Biochemist: What surface does this minibinder cover on its target, the Holliday junction resolvase RecU from Halobacteroidaceae?

The target sequence is: MGYNINYANRGQNLENMIETSNQQYSFQQRALIQKIPTPVKVLNINSRTGKITNGFYKKKSTVDYIGVYNGVSIAFDAKETSIKTRFDLSNVKQHQHKYLKQWNDNGGIGFLIIYFNKLDELYYLPFQLLDDYWQGMLQGGRKSIPYQEIAQKEFLIGSKGLVLVDYLSIVDKIIADKDNYNS

The starting binder is: MGPLSDSEKRAIAYIGEPLLENLEFIINKYNSAKEGGDEEDAEVFRQEIIEAIKDLTNFIIKIIQLDKARQ

The two are predicted to dock like this:
């Protein structure tokens, strides 16, 4: 069915697989993709200060990853689901959608990486497809993206060389399609 | 190949800003712990400062390496 490496057999979570891939991109001097730290961390009550520390660390207004590649800027979040038939929009926080929209509106490339962990499949979800369903939801439509809309050959993320999760190969195709606009 | 684009330069600033904000936040927590005599908390935040500085340093090195590769 797909060319995917069996990601489930590697014993790594999705975040680690993306970080390893980003390190390869950086080592190859192709791209700089940075995980944006969250100053929010869920902690128990700190016995030393007596304060509830959960509230001090909960705020993030961006997405998980921002980077530069081949003349463009990219921004994305990574999402994982155990549902085989759809991707629920509740997996995307409103601030994440807003950030990706602004990124895209300013000439960047915004997207999601979606891991269907029961199928062991990784997909690139373009912001425009996310936004189409998001706007439909706001108008009372469905609150999910059907698997069939996501699981297109053009969105399938595979491995390439030392890069385990090679999402930049899809970004390359997007850049090339924009360059072919005038033909 | 070519120099970093304006879009890429803006993205680098957008990455750098939260890295600096994170470091500033941890430094403020360290100072508060020291003022309060909470030496255990102060040691935790001191270690977090070190890690945040390592993150910034690695980011800067990667920018320099990328900029040279684009020339």
């Amino acid at each position: 069915m797909g060319y995917n490496i069996n990601y489930a057999n590697r014993g790594q979570n999705l975040e680690n697989m993306i970080e390893t891939s980003n390190q390869q991109y950086s080592f190859q001097q192709r791209a700089l993709i940075q995980k944006i730290p969250t100053p929010v961390k869920v902690l128990n009550i700190n016995s030393r200060t007596g304060k509830i520390t959960n509230g001090f660390y909960k705020k993030k207004s961006t997405v998980d990853y921002i980077g530069v590649y081949n003349g463009v800027s990219i921004a994305f979040d990574a999402k994982e689901t155990s549902i085989k038939t759809r991707f629920d929009l509740s997996n995307v926080k409103q601030h994440q959608h807003k950030y990706l929209k602004q990124w895209n509106d300013n000439g960047g490339i915004g997207f999601l990486i979606i891991y269907f962990n029961k199928l062991d499949e990784l997909y690139y979800l373009p912001f425009q497809l996310l936004d189409d369903y998001w706007q439909g939801m706001l108008q009372g439509g469905r609150k999910s993206i059907p698997y069939q809309e996501i699981a297109q050959k053009e969105f399938l993320i595979g491995s390439k060389g030392l890069v385990l999760v090679d999402y930049l190969s899809i970004v390359d195709k997007i850049i090339a399609d924009k360059d072919n606009y005038n033909s | 190949m070519g120099p970093l684009s304006d879009s890429e330069k803006r993205a680098i600033a957008y990455i750098g800003e939260p890295l600096l904000e994170n470091l500033e936040f941890i430094i403020n927590k360290y100072n508060s712990a020291k003022e309060g005599g909470d030496e255990e908390d102060a040691e935790v935040f001191r270690q977090e400062i070190i890690e945040a500085i390592k993150d910034l340093t690695n980011f800067i090195i990667k920018i320099i390496q990328l900029d040279k590769a684009r020339q």

Structural biologist: It covers a largely hydrophobic patch around the target's Leu32, Ile66 and Val68, which lie on strands, and reaches neighboring loops and Trp103. Binder helix 1 makes most of the contacts, supported by helix 2. All structures and outcomes here come from prediction rather than measurement.

Biochemist: What happens on mutating the binder's Glu8 to Met and Ile15 to Met?

Structural biologist: The variant ranks worse than the start. In helix 1, Glu8 hydrogen-bonds to the target backbone at Tyr69 and Gly71, while Ile15 rests against target Gln34, Ile36 and Ile66. Methionine is a poor hydrogen-bond partner, which may matter, but the variant cannot be placed reliably.

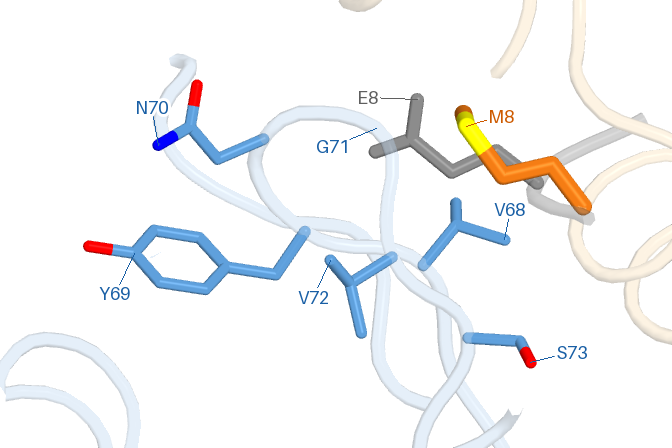
Glu8 to Met near target Tyr69 and Gly71, with the old side chain gray, the new one orange and target residues blue. Here and below, any dashes link polar atoms that lie close in one sampled model; the text follows the consensus of the predictions, so the two can differ.

Biochemist: And Ser7 to Gln with Ile12 to Leu?

Structural biologist: That ranks far better and becomes the current lead. Gln7 keeps serine's hydrogen bond to target Ser73, adds bonds to the backbone of Ser73 and Gly107, and meets Val72. Leu12 sits against target Val68, which isoleucine only grazed. A closer fit of helix 1 may explain the gain, though neither mutation can be credited alone.

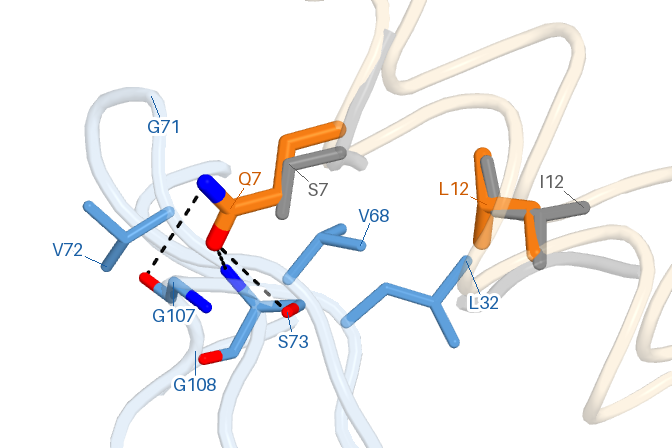
Ser7 to Gln and Ile12 to Leu, with target Val68, Ser73 and Gly107.

Biochemist: What about Ile15 to Val and Lys29 to Phe?

Structural biologist: The predicted effect is negative. Val15 keeps isoleucine's partners, and Phe29, further along helix 1, adds target Val40 and Gly55 to lysine's contact with Phe56. These contacts don't explain the decline.

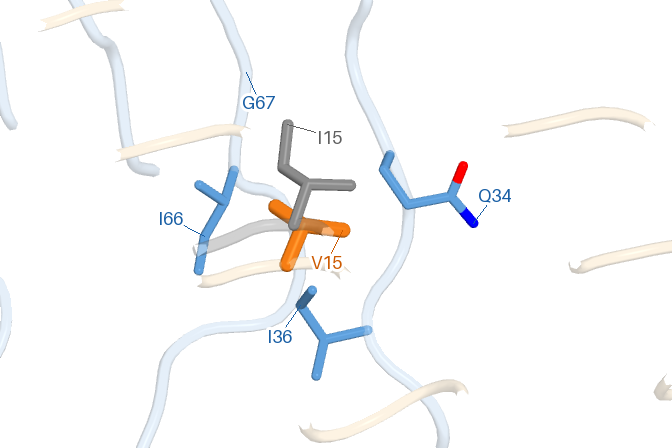
Ile15 to Val, with target Gln34, Ile36 and Ile66.

Biochemist: Met1 to Val with Phe25 to Gln?

Structural biologist: The calculation strongly disfavors it. The binder's first residue still meets target Asn70, and Gln25 in helix 1 reaches target Lys58, whereas phenylalanine had no consistent partner. Binder Phe59 loses target Gln34, but why the drop is so large is unclear.

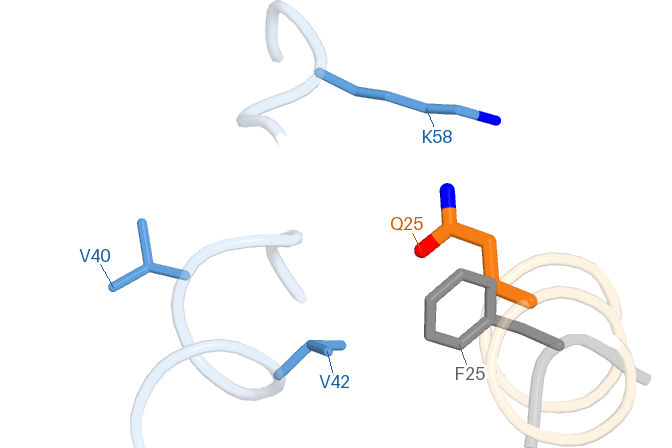
Phe25 to Gln, with target Val40, Val42 and Lys58.

Biochemist: How do Glu8 to Phe and Phe59 to Gln fare?

Structural biologist: They are predicted to weaken binding greatly, leaving no dependable placement. Phenylalanine cannot make glutamate's hydrogen bonds, and helix 2 gives up the ring that lay against target Leu32 and Gln34. Either loss could contribute.

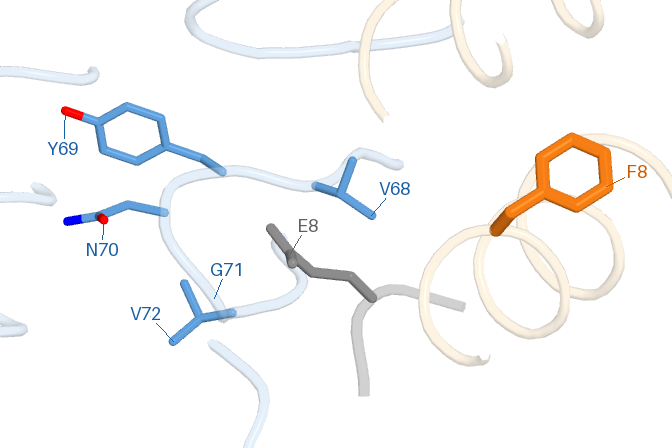
Glu8 to Phe, overlaid on the earlier pose, with target Val68 through Val72.

Biochemist: Leu12 to Met with Lys29 to Ser?

Structural biologist: It ranks worse than the current lead. Met12 still touches target Val68, but the short Ser29 loses target Phe56, and binder Phe59 slips from target Gln34. The thinner interface may be responsible.

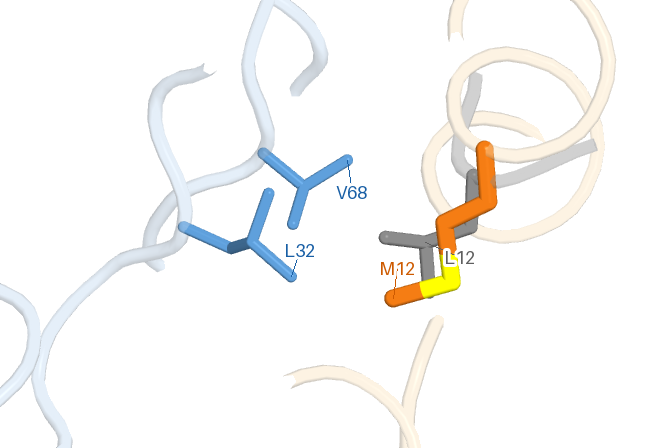
Leu12 to Met, with target Leu32 and Val68.

Biochemist: And Asn22 to Phe with Lys29 to Ala?

Structural biologist: The ranking is essentially unchanged, so neither is kept. In helix 1, Phe22 adds target Pro39 to asparagine's contact with Pro37, and Ala29 still reaches target Phe56.

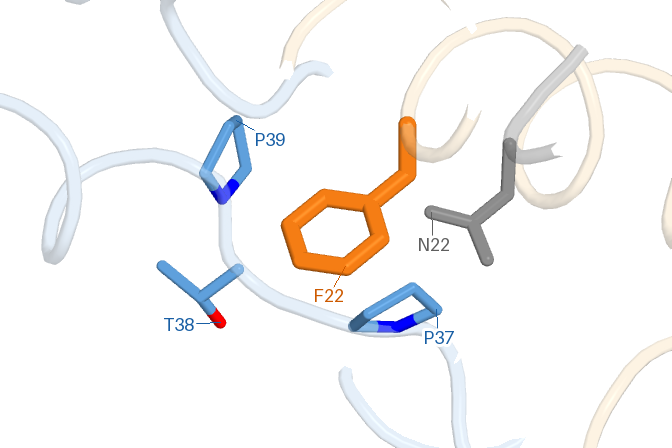
Asn22 to Phe, with target Pro37, Thr38 and Pro39.

Biochemist: What about Glu8 to Leu and Leu19 to Val?

Structural biologist: The predicted effect is strongly negative, and the binder's position becomes uncertain. Leu8 has no polar side-chain group to offer the target backbone, and valine shortens the helix 1 residue that met target Pro37. Both are plausible costs.

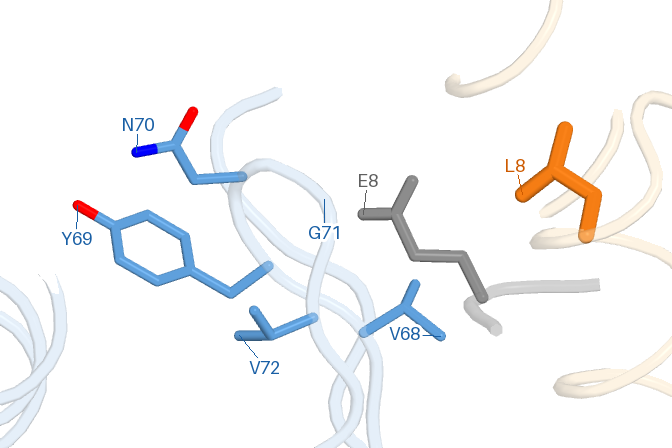
Glu8 to Leu, overlaid on the earlier pose, with target Val68 through Val72.

Biochemist: Glu8 to Ala with Leu66 to Phe?

Structural biologist: That ranks far worse, with no trustworthy arrangement of the complex. Alanine cannot replace glutamate's bonds to target Asn70 and Gly71. Leu66 in helix 2 only skimmed target Gln29, Leu32 and Val68, and how a ring fits there is unresolved.

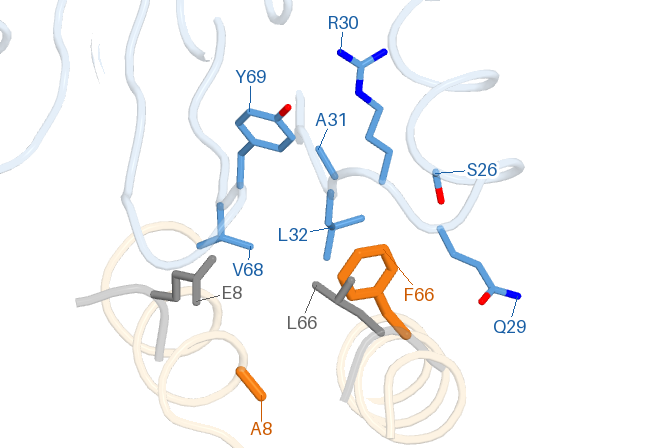
Leu66 to Phe and Glu8 to Ala, with target Gln29, Leu32 and Val68.

Biochemist: How about Asp41 to Leu and Ile63 to Ala?

Structural biologist: The calculation favors this pair, and both join the current lead. In helix 2, Leu41 brushes target Val42 and Asn44, where aspartate had no regular contact, and position 63 still grazes target Leu32. Binder Leu12 now meets Leu32 too, so the benefit may be indirect.

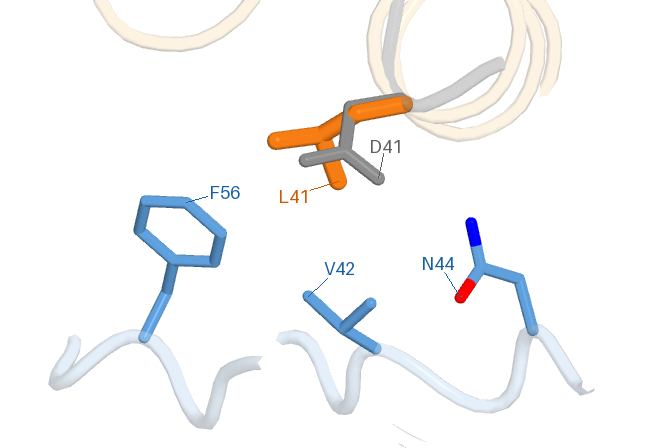
Asp41 to Leu, with the old binder overlaid on the new pose, near target Val42, Asn44 and Phe56.

Biochemist: Ile26 to Glu with Arg70 to Ile?

Structural biologist: It is predicted to weaken binding sharply, and the binder cannot be positioned with confidence. Ile26 in helix 1 had no lasting target contact, and Arg70 in helix 2 hardly reached target Asn70 and Gly71. Those contacts explain little; perhaps the new charge disturbs the binder's own fold.

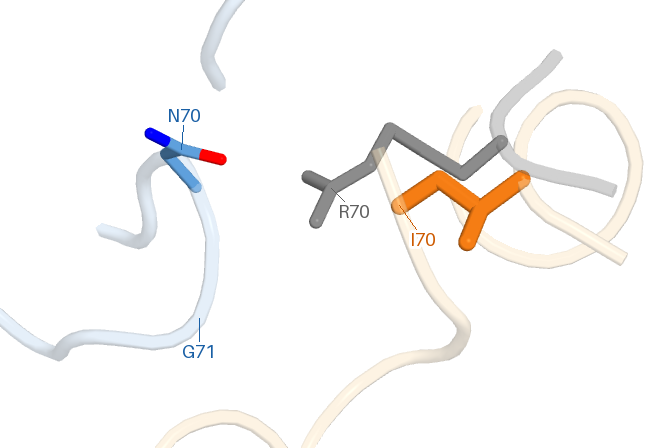
Arg70 to Ile, with target Asn70 and Gly71.

Biochemist: And Met1 to Gln with Pro18 to Leu?

Structural biologist: This variant is predicted to strengthen binding and becomes the current lead. Gln1 largely gives up methionine's contacts with target Tyr69 and Asn70. Leu18 keeps target Ile36 and adds Thr62, and replacing proline may also steady helix 1. Binder Tyr14 and Asp55 gain hydrogen bonds to target Tyr99 and Gln34, respectively, although binder Ala11 loses target Trp103.

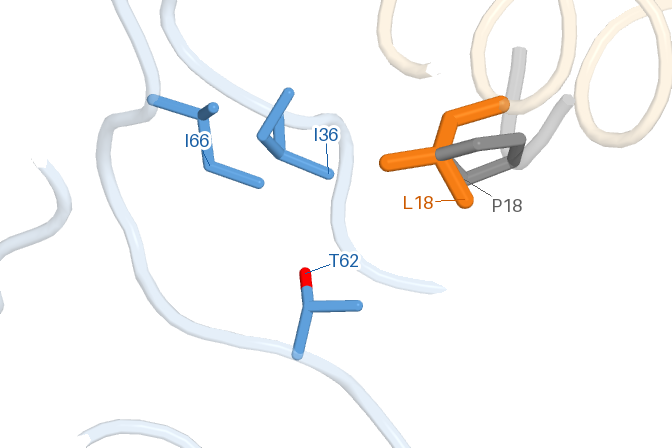
Pro18 to Leu, with target Ile36, Thr62 and Ile66.

Biochemist: What about Glu8 to Leu with Phe45 to Ile?

Structural biologist: It ranks far worse. Position 45 in helix 2 has no stable target partner either way. Leu8 still lies against the target but lacks glutamate's hydrogen bonds. The binder shifts, and its Ser5 loses target Gly71, suggesting that glutamate anchors this end.

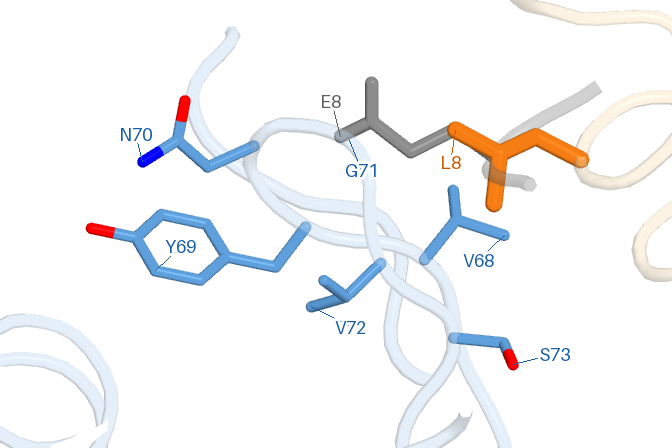
Glu8 to Leu, with target Val68 through Ser73.

Biochemist: Gln7 to Thr with Leu12 to Ile?

Structural biologist: The predicted effect is about neutral, and the current lead stays. Thr7 keeps target Val72 without the bonds to Ser73, while Ile12 keeps target Val68 without Leu32. Those lost contacts therefore seem dispensable here.

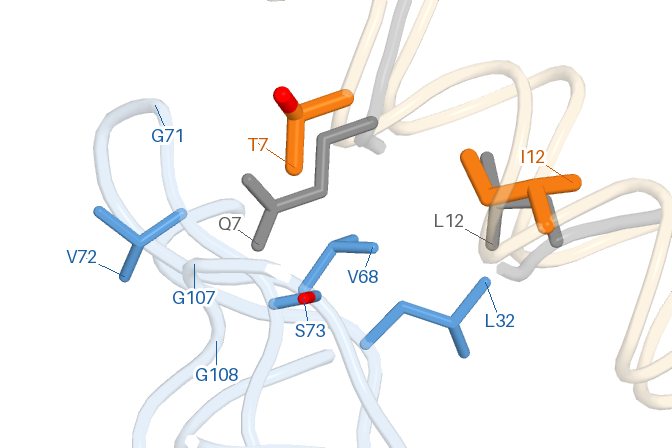
Gln7 to Thr and Leu12 to Ile, with target Leu32, Val68, Val72 and Ser73.

Biochemist: How do Glu8 to Tyr and Glu40 to Gln fare?

Structural biologist: They are heavily disfavored by the calculation. Gln40 in helix 2 gains only a glancing contact with target Ser47. Tyr8 touches target Val68 and Gly71 without bonding to the backbone, and binder Ser5 again loses Gly71, making this end the likelier cause.

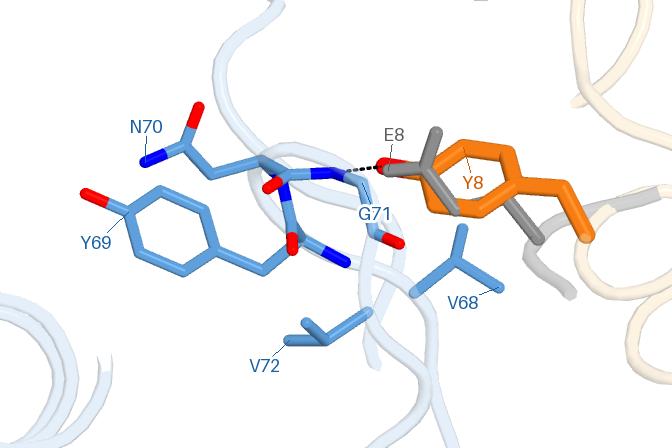
Glu8 to Tyr, with target Val68 through Val72.

Biochemist: Glu8 to Arg with Ala63 to Leu?

Structural biologist: The predicted effect is large and negative. Leu63 engages target Leu32 more fully than alanine, but Arg8 retains only target Val68. Arginine donates hydrogen bonds where glutamate accepts them, which probably suits this loop poorly.

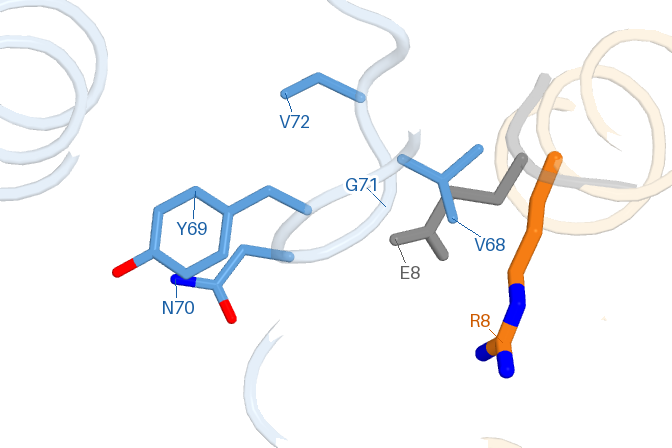
Glu8 to Arg, with target Val68 through Val72.

Biochemist: And Glu48 to Ala with Lys62 to Arg?

Structural biologist: That ranks about the same, and neither is carried forward. Both sit in helix 2, where position 48 remains without a firm target contact and Arg62 lies against target Leu32 as lysine did.

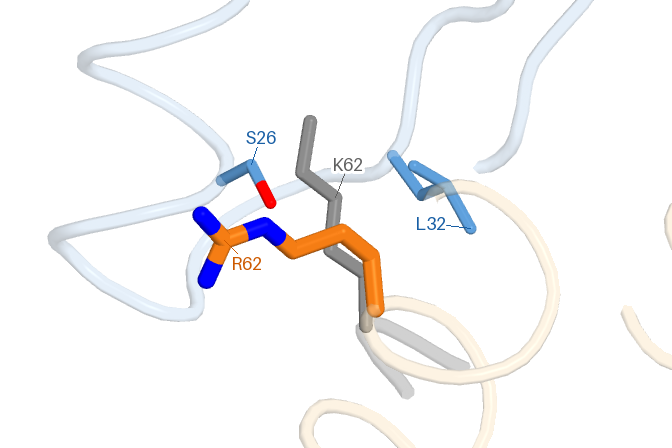
Lys62 to Arg, with target Ser26 and Leu32.

Biochemist: Which design is best overall?

Structural biologist: The current lead, which ranks far better than the start and has a confidently predicted interface. It carries Met1 to Gln, Ser7 to Gln, Ile12 to Leu, Pro18 to Leu, Asp41 to Leu and Ile63 to Ala.

Its sequence is: QGPLSDQEKRALAYIGELLLENLEFIINKYNSAKEGGDEELAEVFRQEIIEAIKDLTNFIIKAIQLDKARQ

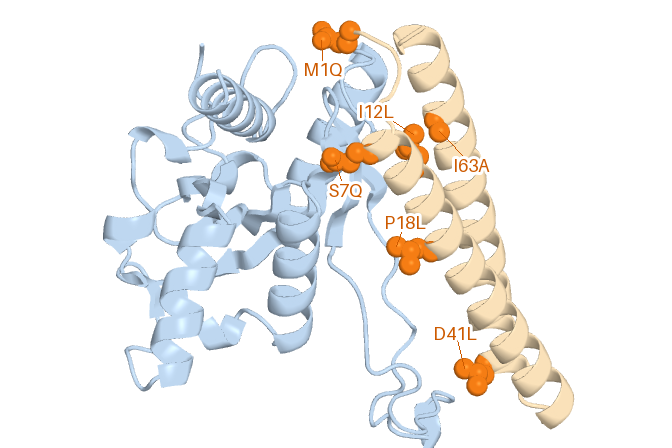
The final complex, with the target pale blue, the binder pale orange and side chains that differ from the start as orange spheres.

Biochemist: So what does this target want from a binder?

Structural biologist: The predictions favor glutamate at binder position 8, bonding to the backbone of target Asn70 and Gly71, with binder Ser5 alongside. Every variant replacing it ranks lower, though each carries a second mutation. Nearby, Gln7 with Leu12 and Thr7 with Ile12 serve about equally.

Along helix 1, the favored design sets aliphatic side chains at 12, 15, 18 and 19 against the target's strands and loops, and Tyr14 against target Tyr99 and Trp103. Helix 2 supplies Phe59 and a long lysine or arginine at 62 for target Leu32, plus Asp55 to bond with target Gln34.

The paired results suggest caution in changing binder Ile15 or Leu19, or making Phe25, Ile26 or Phe59 polar. Most consistently, the predictions disfavor a small, hydrophobic, aromatic or positively charged side chain in place of Glu8.